The target is a Mop domain-containing protein from Campylobacterota.

Target sequence: MNRITAAITGIDTVENLNIVQFNVQGDSLTMMSLDLGDTVRIGTVVKLAVKATNIAIGKDIGGSLSYANQLPVIVENIEEGVLLSAVTLRHLDTALEAIITADTLKKMDLHIGEKVTALIKASEIYIQEIIYE

Starting minibinder sequence: DEDAAVVSAILLAKVVLDDYLSEHGYPPAMSDEVWEEFKADPEFQEILAEERRGAKRPGESPAERFRRIIREILARRAR

Modelled complex:
């Protein structure tokens, strides 16, 4: 499970649907939530959680993607298995693990040191805990 | 090779753990705590050794065995 420290910078709510914006060391993230707690507000610092299988990797994207979250990252490490592979992605002080199929890793021809994009849907990010209110 | 088989089994175990916790409504924070106990489980280590050897166990897949180990760990933690 990946963890990202973030500060809330915006909340848009219609009925029980919340679209929450965060700052992560100068870049923005977006979360879609149906149950946002009463204690969260702009400036609240949280730990966000993201499954490793829900982090996609974009390389040489020549268009638009529907991923609300597109973080510039550097490939820091690669562990290749028979069916599954793990790619460690660096965003400043935060390391993220993406788990992809070994075949996909091979087709993408990823190398340590490459600049790529971490792609995460707004529906696949959760607030795990509140650090500061 | 043998190392690649072990890496794949470890990554499968991570996927199964996160899926199990999500499916049964456990907090994501438990993933790190359960993972350490999961890695230390004697059956987990036996599964890795079987994958290294290329051994196939009839009946129960590695994923099914991982889920059983996780279920047992969570049952112990609830006591």
């Amino acid at each position: 499970m990946n963890r990202i420290t973030a500060a809330i910078t915006g909340i848009d709510t219609v009925e029980n649907l919340n679209i929450v914006q965060f700052n992560v060391q100068g870049d923005s993230l977006t979360m879609m939530s149906l149950d946002l707690g009463d204690t969260v507000r702009i400036g609240t610092v949280v730990k966000l959680a993201v499954k490793a299988t829900n982090i996609a990797i974009g390389k040489d994207i020549g268009g638009s993607l529907s991923y609300a979250n597109q973080l510039p990252v550097i490939v820091e490490n690669i562990e290749e298995g028979v069916l599954l592979s793990a790619v460690t992605l660096r965003h400043l002080d935060t390391a993220l693990e993406a788990i992809i199929t070994a075949d996909t890793l091979k087709k993408m021809d990823l190398h340590i040191g490459e600049k790529v994009t971490a792609l995460i849907k707004a529906s696949e990010i959760y607030i795990q805990e509140i650090i500061y209110e | 090779d043998e190392d690649a088989a072990v890496v794949s089994a470890i990554l499968l175990a991570k996927v199964v753990l996160d899926d199990y916790l999500s499916e049964h409504g456990y907090p994501p924070a438990m993933s790190d705590e359960v993972w350490e106990e999961f890695k230390a489980d004697p059956e987990f280590q036996e599964i890795l050794a079987e994958e290294r050897r290329g051994a196939k166990r009839p009946g129960e897949s590695p994923a099914e065995r991982f889920r059983r180990i996780i279920r047992e760990i969570l049952a112990r933690r609830a006591r």

All structures and binding changes described here are computational predictions, not measurements.

The first mutant is Ser8Phe + Leu11Phe, both in the binder's first helix. Ser8 rests on target Gly81, and Leu11 against target Leu84, Ser85, Ala86 and Ile99. The pair is predicted to bind more weakly than the starting design. The mutant cannot be placed reliably on the target; one or both rings may be too bulky.

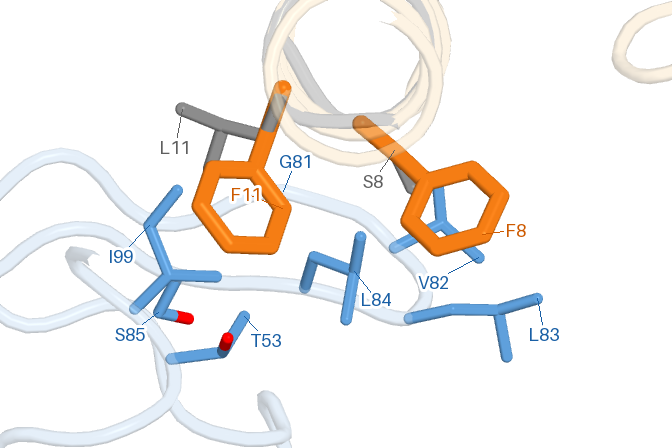
Ser8Phe + Leu11Phe overlaid on the earlier pose near target Gly81, Leu84 and Ile99, with old side chains gray, new ones orange and target residues blue. Only one of the repeated predictions is pictured each time, with dashes for its possible hydrogen bonds; the text follows the consensus of the predictions, so the two can differ.

Val7His + Ala29Tyr replaces a valine touching target Glu79 and Gly81 and a second-helix alanine touching target Gln128. The result is a predicted loss. Its binding mode is uncertain, so no contacts identify the responsible swap.

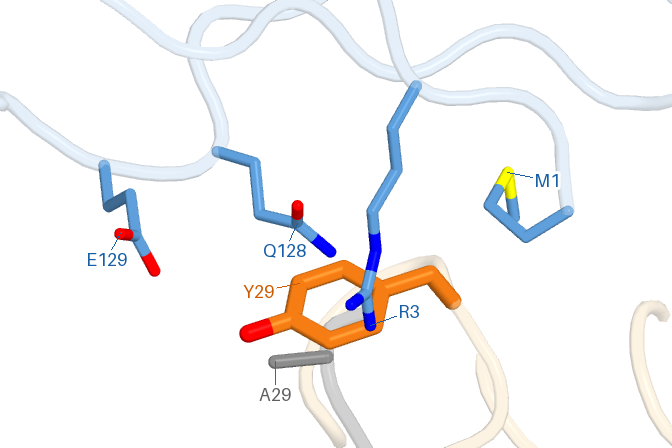
Ala29Tyr overlaid on the earlier pose, near target Arg3 and Gln128.

In Val15Ala + Ala29Arg, the first-helix valine lies against target Thr53 and Ile99, and the alanine against Gln128. Predicted binding is about unchanged, so the starting design remains the current lead. Ala15 only grazes Thr53, while Arg29 still meets Gln128. Binder Ser8 gains a hydrogen bond to the target's Leu84 backbone and Ser22 loses one to target Lys51, so the changes may cancel.

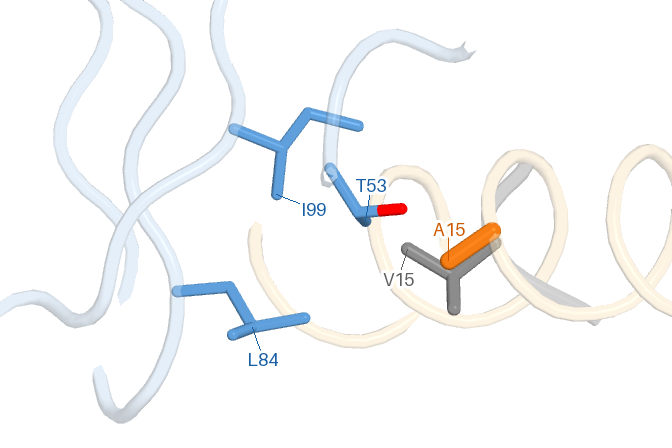
Val15Ala with target Thr53, Leu84 and Ile99.

Lys14Arg + Ser22Ala alters two polar first-helix contacts: Lys14's salt bridge to target Glu97 and Ser22's hydrogen bond to target Lys51. This is computed to be unfavorable. No dependable pose emerges, though alanine's lack of a hydrogen-bonding side chain is a plausible cost.

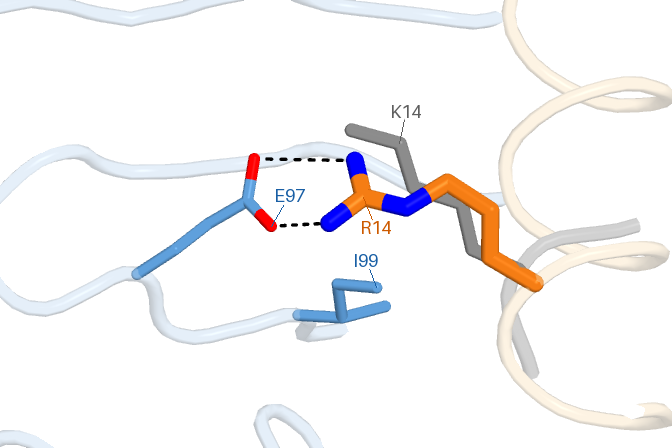
Lys14Arg with target Glu97 and Ile99.

Ser8Trp + Pro28His changes the serine on target Gly81 and a second-helix proline that just brushes target Met1, Ala49 and Gln128. The swaps are predicted to destabilize the complex. The new contacts are unresolved, but tryptophan, like phenylalanine, may crowd the Gly81 loop.

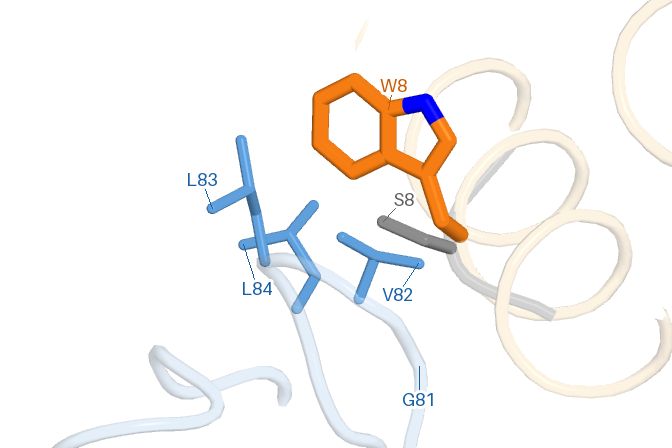
Ser8Trp beside target Gly81 through Leu84.

Ala4Val + Leu11Val enlarges a first-helix alanine on target Gly81 and shortens the leucine on target Leu84, Ser85, Ala86 and Ile99. The modelled interface deteriorates, leaving no clear placement. With both phenylalanine and valine appearing in losses, leucine may be the size this patch suits, although neither swap is tested alone.

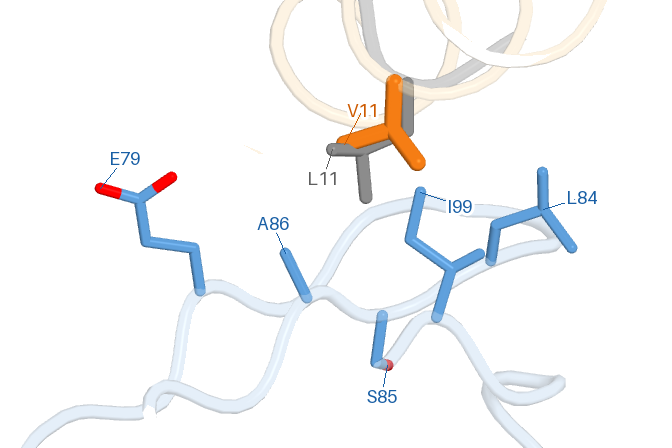
Leu11Val with target Leu84, Ala86 and Ile99.

Asp18Gln + Ala29Glu replaces the first-helix aspartate against target Lys51 and the alanine against target Gln128. Binding is predicted to weaken. Without a trustworthy pose, one guess is that removing negative charge near Lys51 costs some attraction.

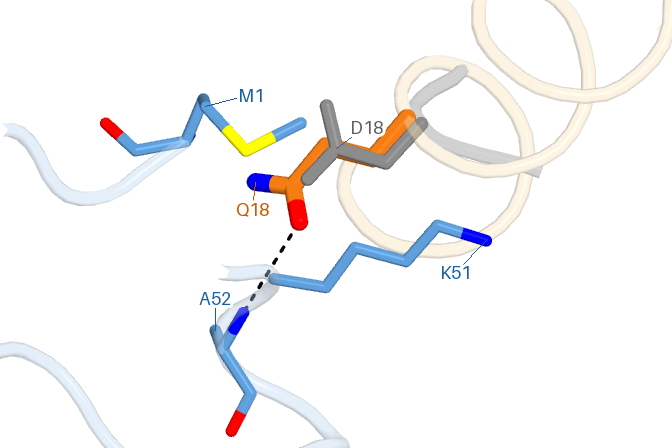
Asp18Gln with target Met1, Lys51 and Ala52.

Ser8Asn + Pro28Tyr returns to the serine on target Gly81 and the proline skimming target Met1, Ala49 and Gln128. This mutant is predicted to bind more tightly and becomes the current lead. Asn8 touches target Gly81 and Val82 and hydrogen-bonds to the backbone of Leu83 and Leu84. Tyr28 lies against target Met1, Ala49, Lys51 and Tyr126 and hydrogen-bonds to the Val50 backbone. A compact amide probably suits the exposed backbone, while tyrosine covers surface that proline hardly reaches. Either or both could explain the gain.

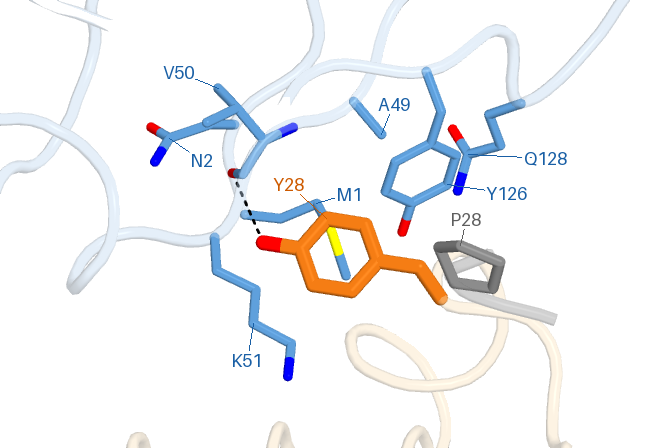
Pro28Tyr with target Met1, Ala49, Val50, Lys51 and Tyr126.

Next comes Val7Ser + Ala29Glu. In the current lead, Val7 contacts target Glu79, Glu80 and Gly81, while Ala29 touches target Gln128 and makes a backbone hydrogen bond to Arg3. A large predicted loss follows, with no settled pose. Serine may give up useful packing, and glutamate may be unwelcome at position 29.

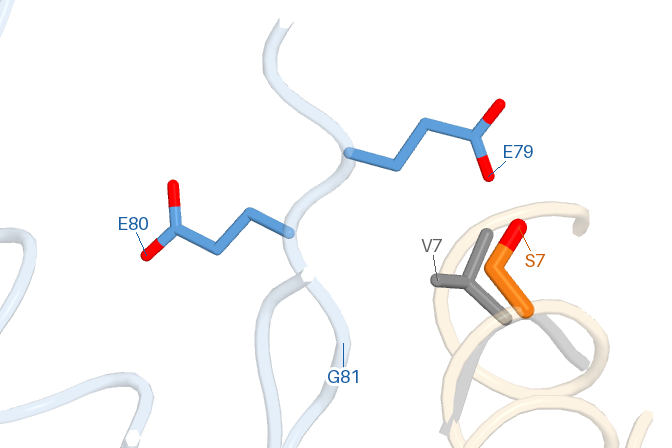
Val7Ser overlaid on the earlier pose, with target Glu79, Glu80 and Gly81.

Val7Ile + Ser31Phe enlarges that same valine on target Glu79 through Gly81, along with a second-helix serine that scarcely reaches target Met1. The modelled interface improves, and both swaps carry forward. Ile7 keeps valine's partners, and Phe31 settles against Met1. Added nonpolar contact at either site is the likely benefit.

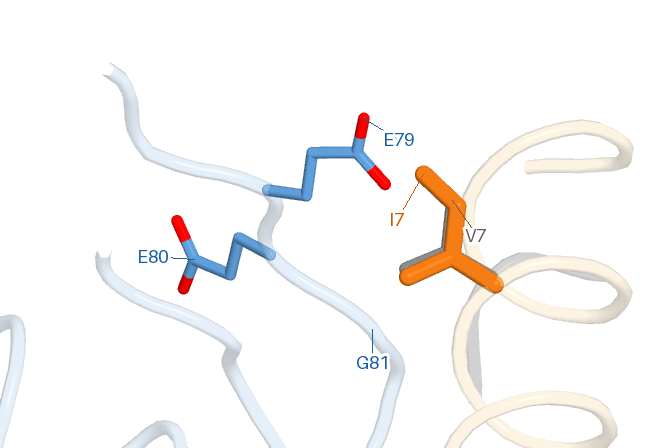
Val7Ile with target Glu79, Glu80 and Gly81.

In Ser22Glu + Ile69Leu, the serine now only grazes target Lys51, and the fourth-helix isoleucine has no consistent target contact. The predicted gain is large, making this the current lead. Glu22 lies against Lys51 and forms a salt bridge with it, while Leu69 stays off the interface. Binder Val15 picks up target Thr53, and Tyr28 gains target Gln128 and a backbone hydrogen bond to Arg3; binder Asp18 and Tyr28 both release Lys51. The new charge pair is the likeliest cause, though Leu69 could contribute indirectly.

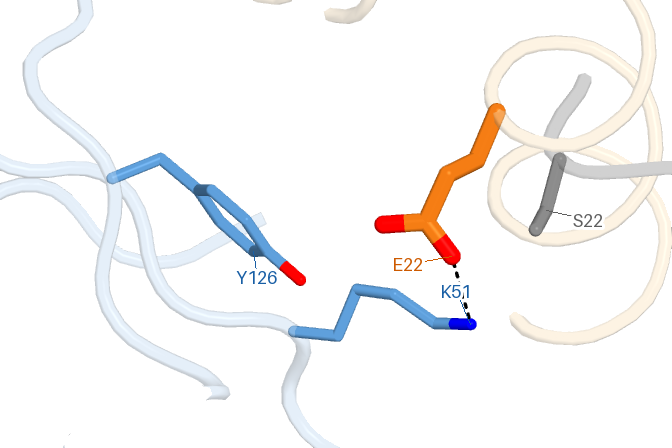
Ser22Glu with target Lys51 and Tyr126.

Phe38Leu + Glu72Gly changes residues in the second and fourth helices, neither in lasting contact with the target. The pair is computed to be unfavorable. Neither replacement engages the target. Binder Asp18 regains target Lys51, but Glu22 loses its packing there, Val15 leaves target Thr53, and Tyr28 loses its bond to target Arg3. A smaller hydrophobe or a helix-weakening glycine may loosen the binder's fold.

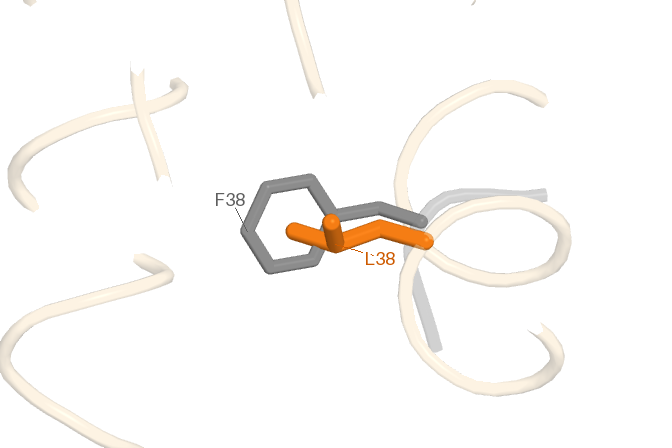
Phe38Leu, with no target residue near enough to draw.

Ala29Glu + Phe38Leu combines swaps at the alanine on target Gln128 and the phenylalanine outside the interface. It is predicted to bind more weakly than the current lead. Glu29 keeps Gln128, but binder Tyr28 trades target Arg3 and Gln128 for Lys51, and Val15 loses target Thr53. New contacts from binder Lys14 to target Ile99 and from Asp18 to Lys51 apparently do not compensate.

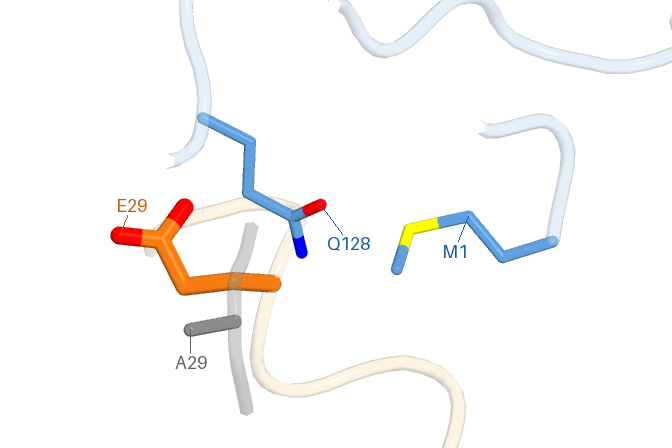
Ala29Glu with target Met1 and Gln128.

Ala29Glu + Arg67Glu again replaces the alanine on target Gln128, now alongside a fourth-helix arginine with no regular target partner. The outcome is a predicted loss. Glu29 still touches Gln128, while binder Glu22 loses its packing against target Lys51. Every mutant containing Ala29Glu has fared worse, which casts suspicion on it, though its own contacts do not show why.

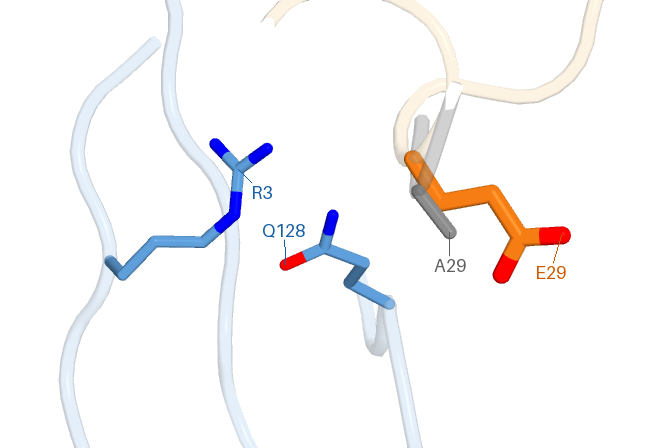
Ala29Glu with target Arg3 and Gln128.

In Ala4Ile + Ile7His, the alanine sits on target Gly81 and shares a backbone-to-backbone hydrogen bond with Val82, while the isoleucine covers target Glu79 through Gly81. The modelled interface deteriorates sharply, and the binder has no reliable placement. Extra bulk at position 4 may block close approach, or histidine may pack poorly at position 7; both ideas fit earlier losses.

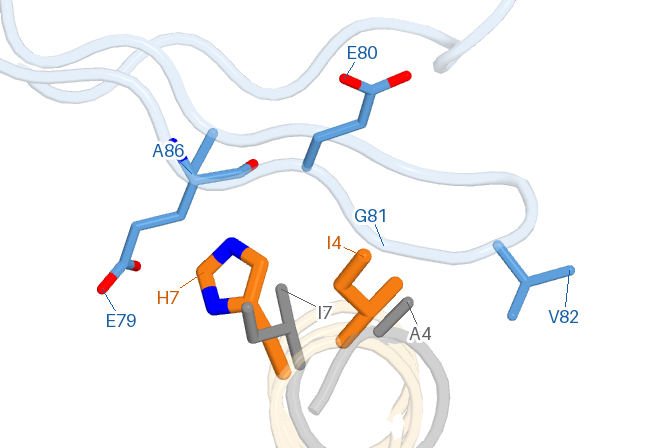
Ala4Ile + Ile7His overlaid on the earlier pose, near target Glu79 through Val82.

Ile7Leu + Tyr28Met changes the isoleucine on target Glu79 through Gly81 and the tyrosine contacting target Met1, Arg3, Ala49, Tyr126 and Gln128. The swaps are predicted to destabilize the complex greatly. Leu7 keeps the same partners, whereas Met28 retains only Met1. Losing the broad aromatic side chain probably matters most, although leucine's different shape could contribute.

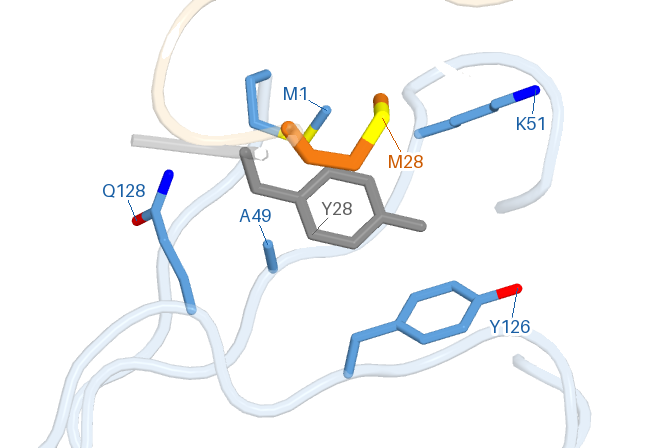
Tyr28Met with target Met1, Ala49, Tyr126 and Gln128.

Glu22Tyr + Asp32Glu involves two salt bridges, from Glu22 to target Lys51 and from second-helix Asp32 to target Arg3. It is computed to be strongly unfavorable. Glu32 preserves its bridge and rests against Arg3, but Tyr22 hardly reaches Lys51. Binder Asp18 and Tyr28 move onto Lys51, Tyr28 loses target Arg3 and Gln128, and Val15 loses target Thr53. The missing charge at position 22 is the most plausible cause.

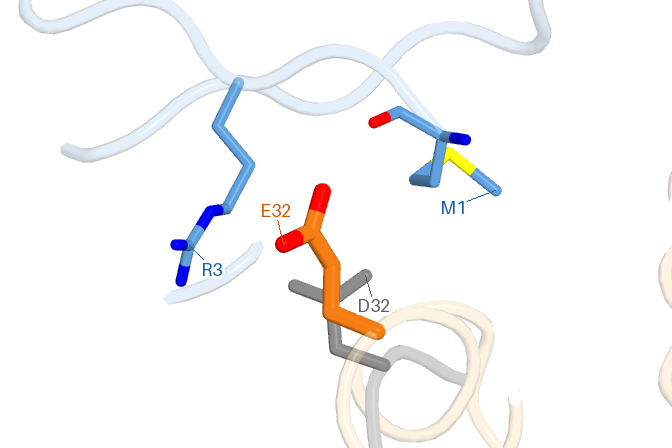
Asp32Glu with target Met1 and Arg3.

The best design carries Val7Ile + Ser8Asn + Ser22Glu + Pro28Tyr + Ser31Phe + Ile69Leu. It is predicted to bind far more tightly than the starting design, with a confidently modelled interface.

Final sequence: DEDAAVINAILLAKVVLDDYLEEHGYPYAMFDEVWEEFKADPEFQEILAEERRGAKRPGESPAERFRRLIREILARRAR

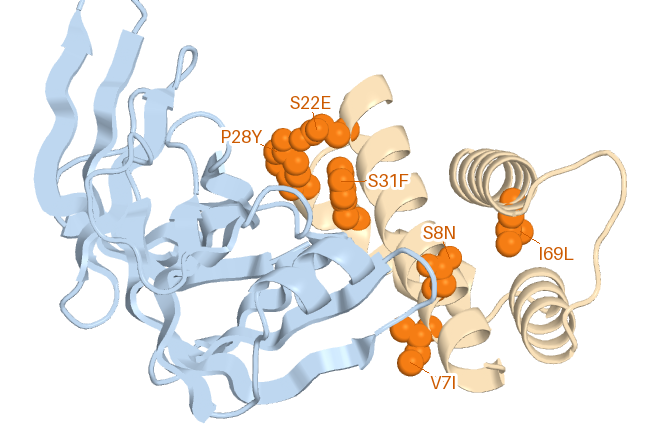
The final complex, with the target pale blue, the binder pale orange and changed side chains as orange spheres.

The predictions favor a first helix that fits closely against the target's Gly81 loop: a small alanine at binder position 4, isoleucine at 7, and asparagine at 8 to hydrogen-bond with the target backbone from Val82 to Leu84. Binder Leu11 and Val15 supply aliphatic contact around target Ile99. On the second helix, the favored residues are aromatic: tyrosine at 28, spanning target Met1, Ala49, Tyr126 and Gln128, and phenylalanine at 31, against Met1. Complementary charges complete the interface, pairing binder Lys14, Glu22 and Asp32 with target Glu97, Lys51 and Arg3, respectively.

The predictions argue against larger residues at binder position 4, polar ones at 7, aromatic ones at 8, resizing Leu11, glutamate at 29, and giving up Glu22 or Tyr28. Residues outside the interface, such as binder Phe38, also deserve care. Because all swaps come in pairs, each single-position preference remains an inference.